Interviewer: This site on a TrkA domain protein mixes acidic side chains with exposed hydrophobic ones. How does a helical minibinder cover the greasy parts while accommodating the charges beside them?

The target is: MSWPDTPEGASPEGRTGVLLVGTRGGDGPGEVLLRIRGGTETYRAYSEVPLPKGATVLVVEERPHRAVDVVAWTDPFPHS

The starting binder is: SERRRRRYRRYARFIRERMPPELRERYQPQFDEFDRRMDALEEAEEAGEDAEAIDAETEELGRRFGERMQDAMAAYAAA

Here is the predicted structure of the unmutated complex.
């Protein structure tokens, strides 16, 4: 079987997204919109520090039950 | 803790994947140092050292490294 069937292809990890609801750091999750599996899906987003609604984030780990850990992310190369 | 270190190692990997080859080579020593320091924190945790202090140092190391590398990428892109 040679086609890519990697966790990264089906996994939210490594994807970037935008917060629909800001995070409260250790006080609770927000919500992130991710483009995944050919569509868009929302995940609960946890972060170490509070991140505001509208922030771009990078998913660094998937949690059970459609949750992810995220960090703030600035695309250093916004045009290609 | 192990979970926090895993997240920051992934963050470093994602940063490196997005770096141009020239920049990746230039900062390879800093990525190597990051890995060494994370390994040292892992060893300290396995040795039973203060978990709260290890978590704090892991967070500081990960945050500082990420900021430094993103700043490097931004400076490179502006040149």
């Amino acid at each position: 079987m040679s086609w890519p069937d990697t966790p990264e292809g089906a996994s939210p990890e490594g994807r970037t997204g935008v917060l629909l609801v800001g995070t409260r750091g250790g006080d609770g999750p927000g919500e992130v919109l991710l483009r995944i599996r050919g569509g868009t899906e929302t995940y609960r987003a946890y972060s170490e520090v509070p991140l505001p609604k509208g922030a771009t984030v990078l998913v660094v780990e998937e949690r059970p039950h459609r949750a992810v850990d995220v960090v703030a992310w600035t695309d250093p190369f916004p045009h290609s | 803790s192990e979970r926090r270190r895993r997240r920051y190692r992934r963050y470093a990997r994602f940063i490196r994947e997005r770096m141009p080859p020239e920049l990746r080579e230039r900062y390879q020593p800093q990525f190597d140092e990051f890995d060494r320091r994370m390994d040292a924190l892992e060893e300290a945790e396995e040795a039973g050292e203060d978990a709260e202090a290890i978590d704090a140092e892991t967070e500081e190391l990960g945050r500082r490294f990420g900021e430094r590398m993103q700043d490097a990428m931004a400076a490179y892109a502006a040149a």

Designer: We can compare single edits, each against the incumbent, the best design so far. Every structure and binding effect described here is computed, not measured.

Interviewer: Take Q to G at position 70, in helix 3. The glutamine rests against target W73 and hydrogen-bonds to the backbone of T74.

Designer: The modelled interface deteriorates, and no reliable pose emerges. Glycine removes the side chain and probably loosens the helix.

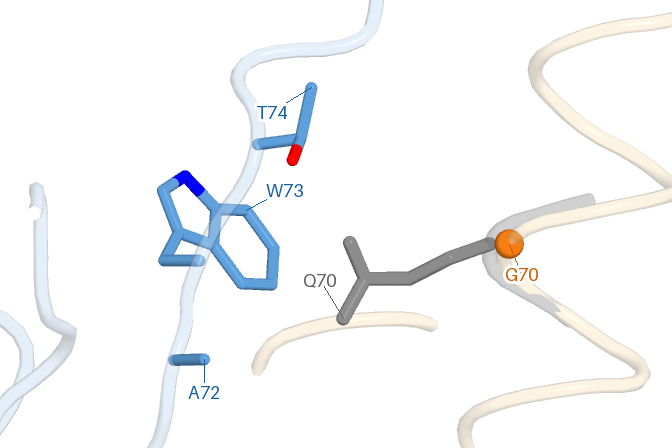
Q to G at position 70, overlaid on the earlier pose, with the old side chain gray, the new residue orange, and target A72, W73 and T74 blue. Each close-up shows one of several predicted models, with close polar atoms joined by dashes; the text counts only contacts that most of the models share.

Interviewer: In helix 1, binder R10 forms a salt bridge with target E13. What about R to N at position 10?

Designer: That is predicted to strengthen binding greatly, and the variant becomes the incumbent. Asparagine lies against target V60 and hydrogen-bonds to its backbone. A short amide seems well matched to this strand's exposed backbone.

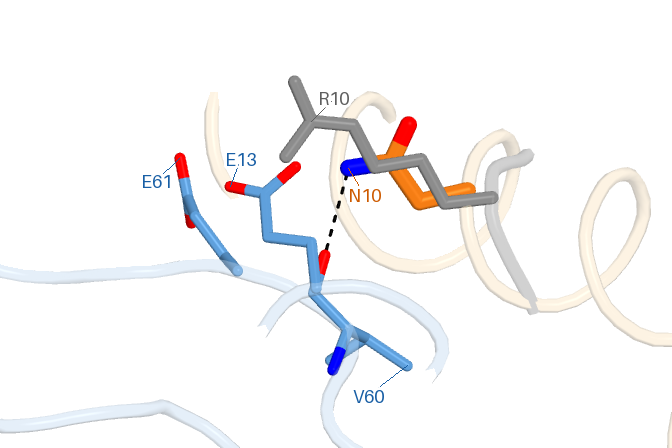
R to N at position 10, with target E13, V60 and E61.

Interviewer: And F to N at position 14? The ring covers target E13, G14 and L58.

Designer: The predicted effect is strongly negative, with no dependable pose. A small polar group probably cannot replace that broad hydrophobic surface.

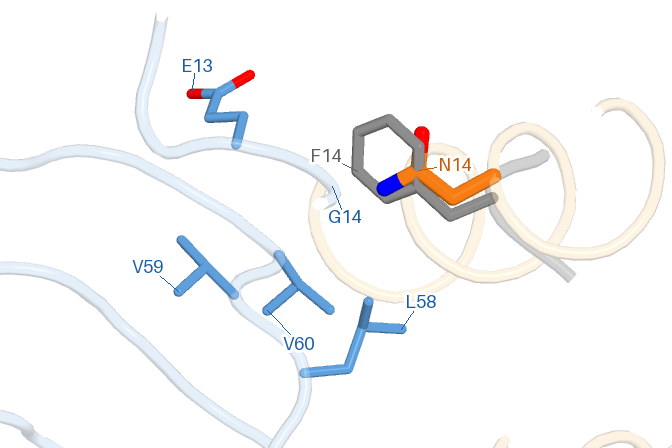
F to N at position 14, overlaid on the earlier pose, near target E13, G14 and L58.

Interviewer: Suppose that same ring gives way to something longer: F to R at position 14.

Designer: The modelled interface deteriorates sharply, and the binder's placement is uncertain. Arginine has reach, but likely pays for bringing a charge near target L58.

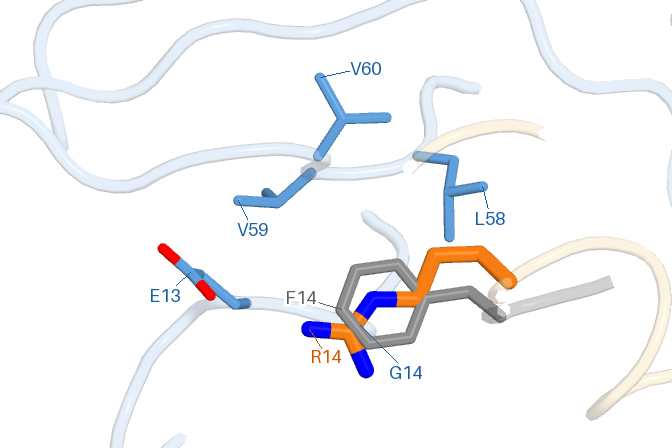
R replacing F at position 14, with target E13, G14 and L58.

Interviewer: What of T to V at position 58, in helix 3? The threonine has no lasting target contact.

Designer: Predicted binding is essentially unchanged, so the incumbent stays. Valine makes no lasting contact either, which probably explains the indifference.

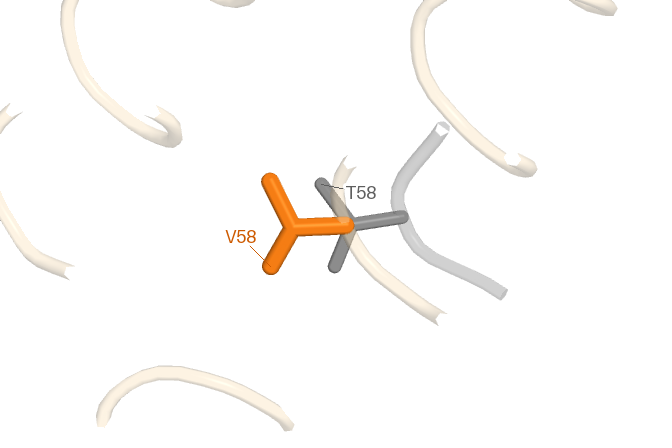
T to V at position 58, with no target residue close enough to draw.

Interviewer: Binder N10 hydrogen-bonds to the backbone of target V60. How does N to M at position 10 fare?

Designer: It is predicted to impair binding severely, leaving no trustworthy pose. Methionine lacks the amide, so losing that hydrogen bond is a plausible cause.

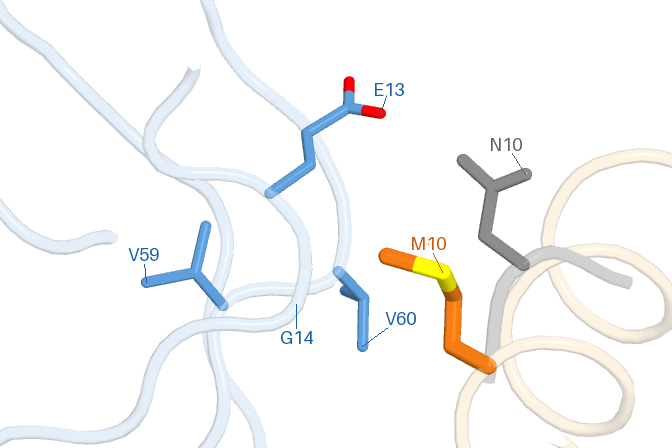
N to M at position 10, with target E13, V59 and V60.

Interviewer: Near the end of helix 3, binder A77 touches target F77. What follows from A to E at position 77?

Designer: A large negative effect is predicted. The glutamate contacts target P76 instead, and its charge probably suits this hydrophobic loop much less than a methyl group does.

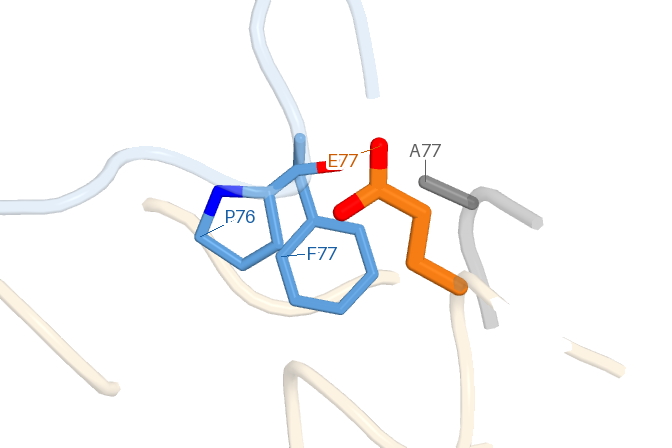
A to E at position 77, with target P76 and F77.

Interviewer: Consider F to D at position 14, replacing the ring over target E13, G14 and L58.

Designer: This is predicted to weaken binding greatly, and the pose is unresolved. Aspartate gives up the ring's packing and may also repel target E13.

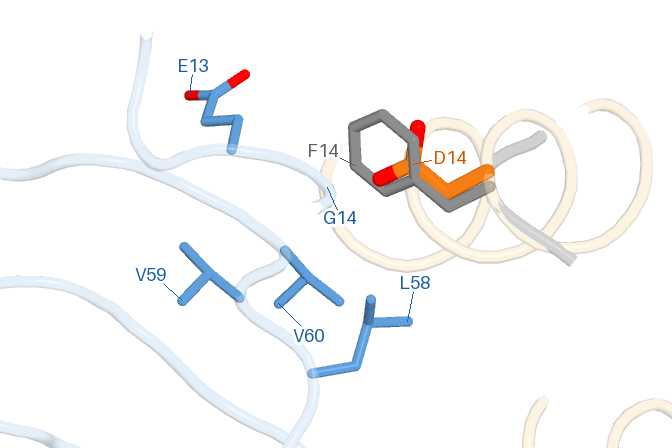
F to D at position 14, overlaid on the earlier pose, near target E13, G14 and L58.

Interviewer: Next door, binder I15 leans on target W73. What about I to E at position 15?

Designer: The modelled interface deteriorates badly. Glutamate still touches W73, but binder F14 loses contact with target L58. A charge here apparently disturbs the neighbouring hydrophobic packing.

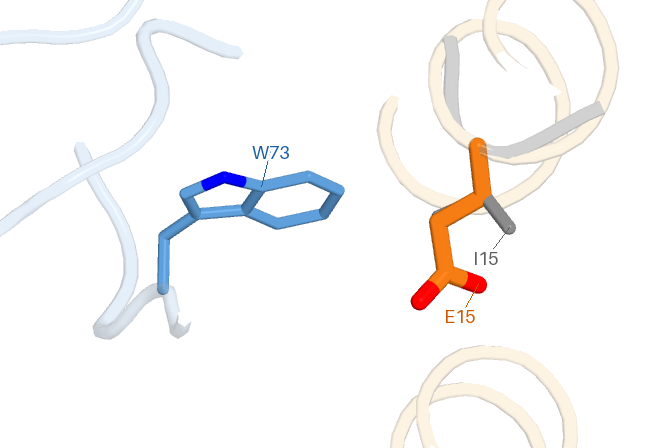
I to E at position 15, with target W73.

Interviewer: Further along helix 1, R18 hydrogen-bonds to the backbone of target G14 and lies against W73. And R to W at position 18?

Designer: The predicted effect is negative. Tryptophan touches target W73 and P76, but the hydrogen bond is gone, and the added packing seemingly fails to compensate.

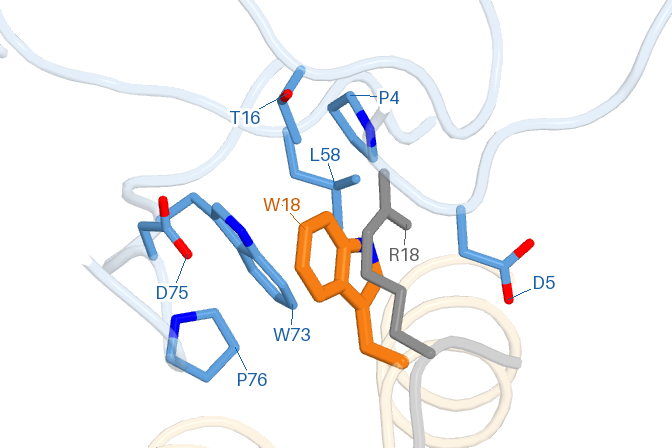
R to W at position 18, with target residues including W73 and P76.

Interviewer: How about Q to V at position 70, where glutamine meets target W73 and the T74 backbone?

Designer: The predicted effect is neutral, and glutamine stays. Valine keeps the W73 contact without the hydrogen bond. Set beside glycine, this suggests that having a side chain to pack matters more here than that bond.

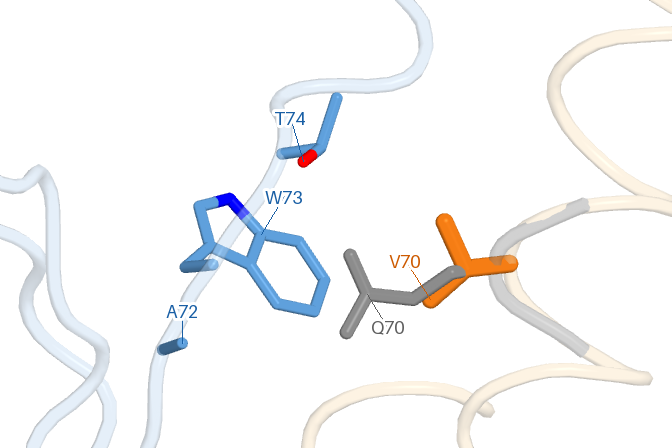
Q to V at position 70, with target A72, W73 and T74.

Interviewer: Binder Y8, in helix 1, only grazes target E48. What does Y to D at position 8 do?

Designer: It is predicted to impair binding. Aspartate makes no steady target contact, and contacts shift elsewhere. Binder R7 gains a salt bridge to target D69, and binder M19 and L23 reach target F77, while binder Q70 and A77 lose their packing against target W73 and F77, respectively. Repulsion from E48 may nudge the binder, though the contacts don't settle the cause.

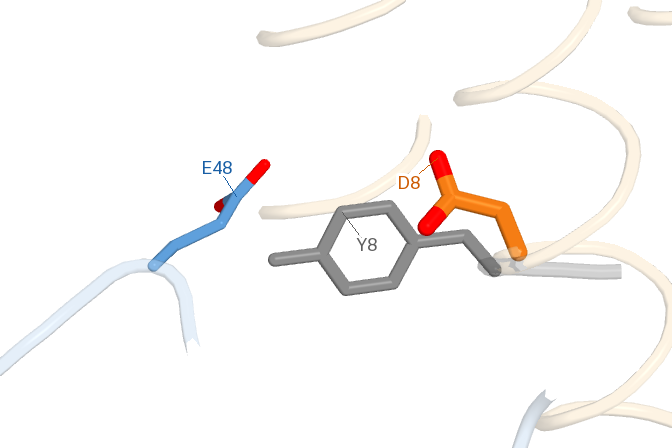
Y to D at position 8, with target E48.

Interviewer: Beside it, binder R7 forms salt bridges with target E48 and E61 and lies across V60, E61 and D69. What of R to M at position 7?

Designer: The modelled interface improves, and this edit is carried forward. Methionine touches all four residues, while binder R6 and Y8 gain packing against target E61 and E48, respectively. A flexible nonpolar chain over V60 may be worth more than salt bridges that compete with water.

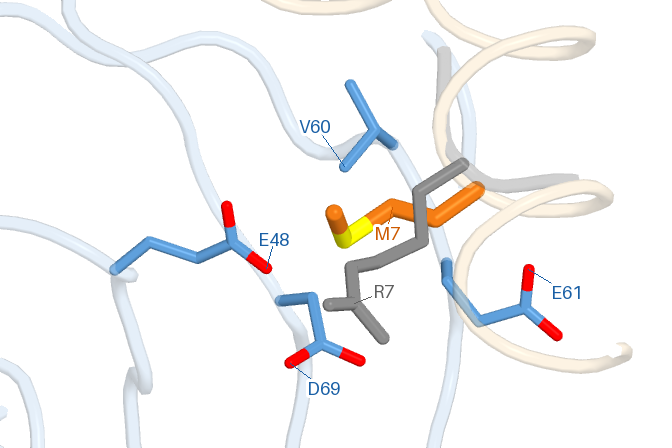
R to M at position 7, with target E48, V60, E61 and D69.

Interviewer: And P to W at position 20? This loop proline contacts target F77.

Designer: Predicted binding stays about level, so proline remains. Tryptophan also touches F77, and binder M73 moves from target P76 to W73. The extra bulk seems merely to exchange contacts.

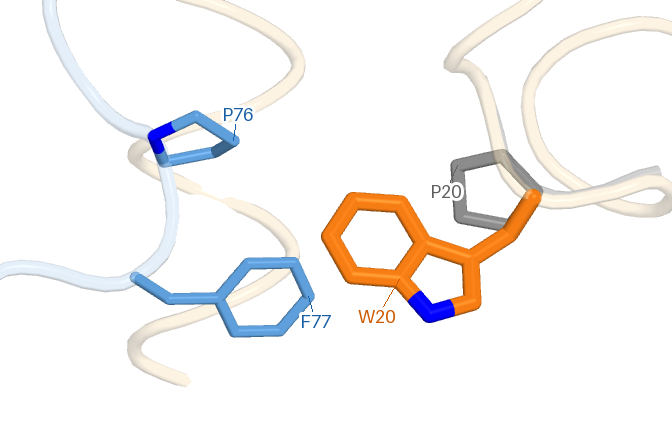
P to W at position 20, with target P76 and F77.

Interviewer: Binder R13, in helix 1, has no persistent target contact. What happens with R to P at position 13?

Designer: The predicted effect is strongly negative, and no convincing pose appears. Proline lacks the backbone NH that a helix needs, so it probably distorts the segment carrying binder N10 and F14.

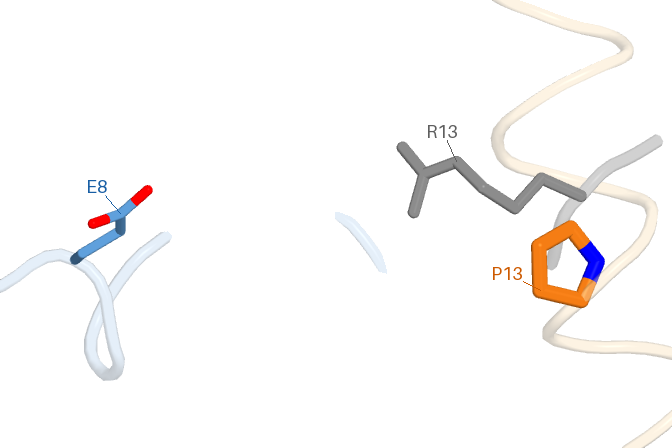
R to P at position 13, with target E8.

Interviewer: In helix 3, binder E59 sits against target E48, another acid. What about E to S at position 59?

Designer: That is predicted to improve binding, giving a new incumbent. Serine hydrogen-bonds to E48, likely turning a repulsion into a favorable contact.

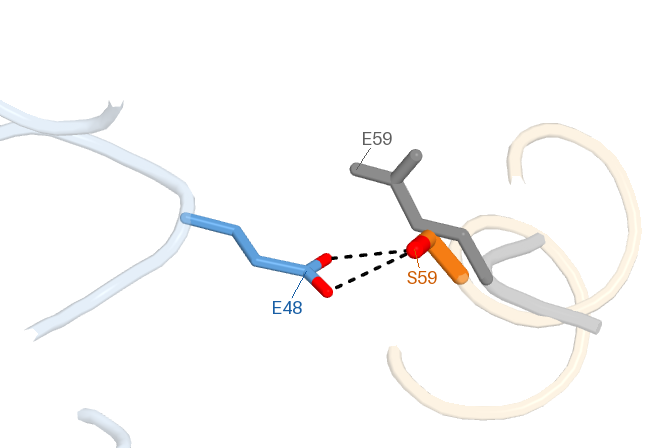
E to S at position 59, with target E48.

Interviewer: And N to I at position 10, replacing the amide bonded to the backbone of target V60?

Designer: The modelled interface deteriorates steeply, with no reliable pose. Like methionine, isoleucine has no side-chain group to make that bond, which again suggests the amide matters.

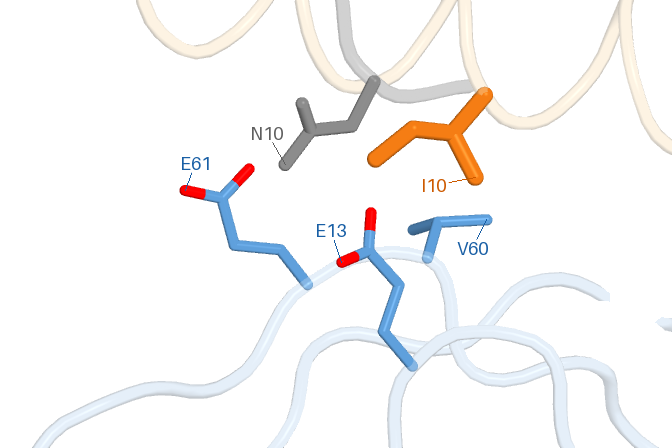
N to I at position 10, with target E13, V60 and E61.

Interviewer: Which design comes out best overall?

Designer: The one combining R to N at position 10, R to M at position 7 and E to S at position 59. Its interface is confidently modelled, and together the edits are predicted to strengthen binding greatly over the start.

Its sequence is: SERRRRMYRNYARFIRERMPPELRERYQPQFDEFDRRMDALEEAEEAGEDAEAIDAETSELGRRFGERMQDAMAAYAAA

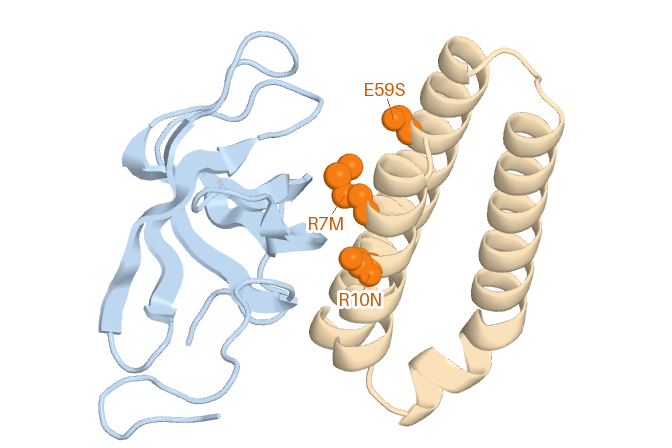
The final complex, with the target pale blue, the binder pale orange, and the changed side chains M7, N10 and S59 as orange spheres.

Interviewer: So what does this target want from a binder?

Designer: The predictions favor an unbroken helix 1 that combines hydrophobic packing with hydrogen bonds to the target's backbone. Binder M7, F14 and I15 supply nonpolar surface against target V60, L58 and W73. The short amide of binder N10 and the long side chain of R18 reach the backbone of target V60 and G14, respectively.

On helix 3, they favor a small neutral hydrogen-bonding residue at position 59, a side chain at 70 that can rest on target W73, and alanine over glutamate at 77. They disfavor acids facing target E48 or the hydrophobic patches, polar replacements for binder F14, nonpolar ones for N10, and helix breakers at positions 13 and 70. Although the site is acidic, a salt bridge is not automatically the best choice: at binder positions 7 and 10, a well-fitted neutral residue is predicted to do better than arginine.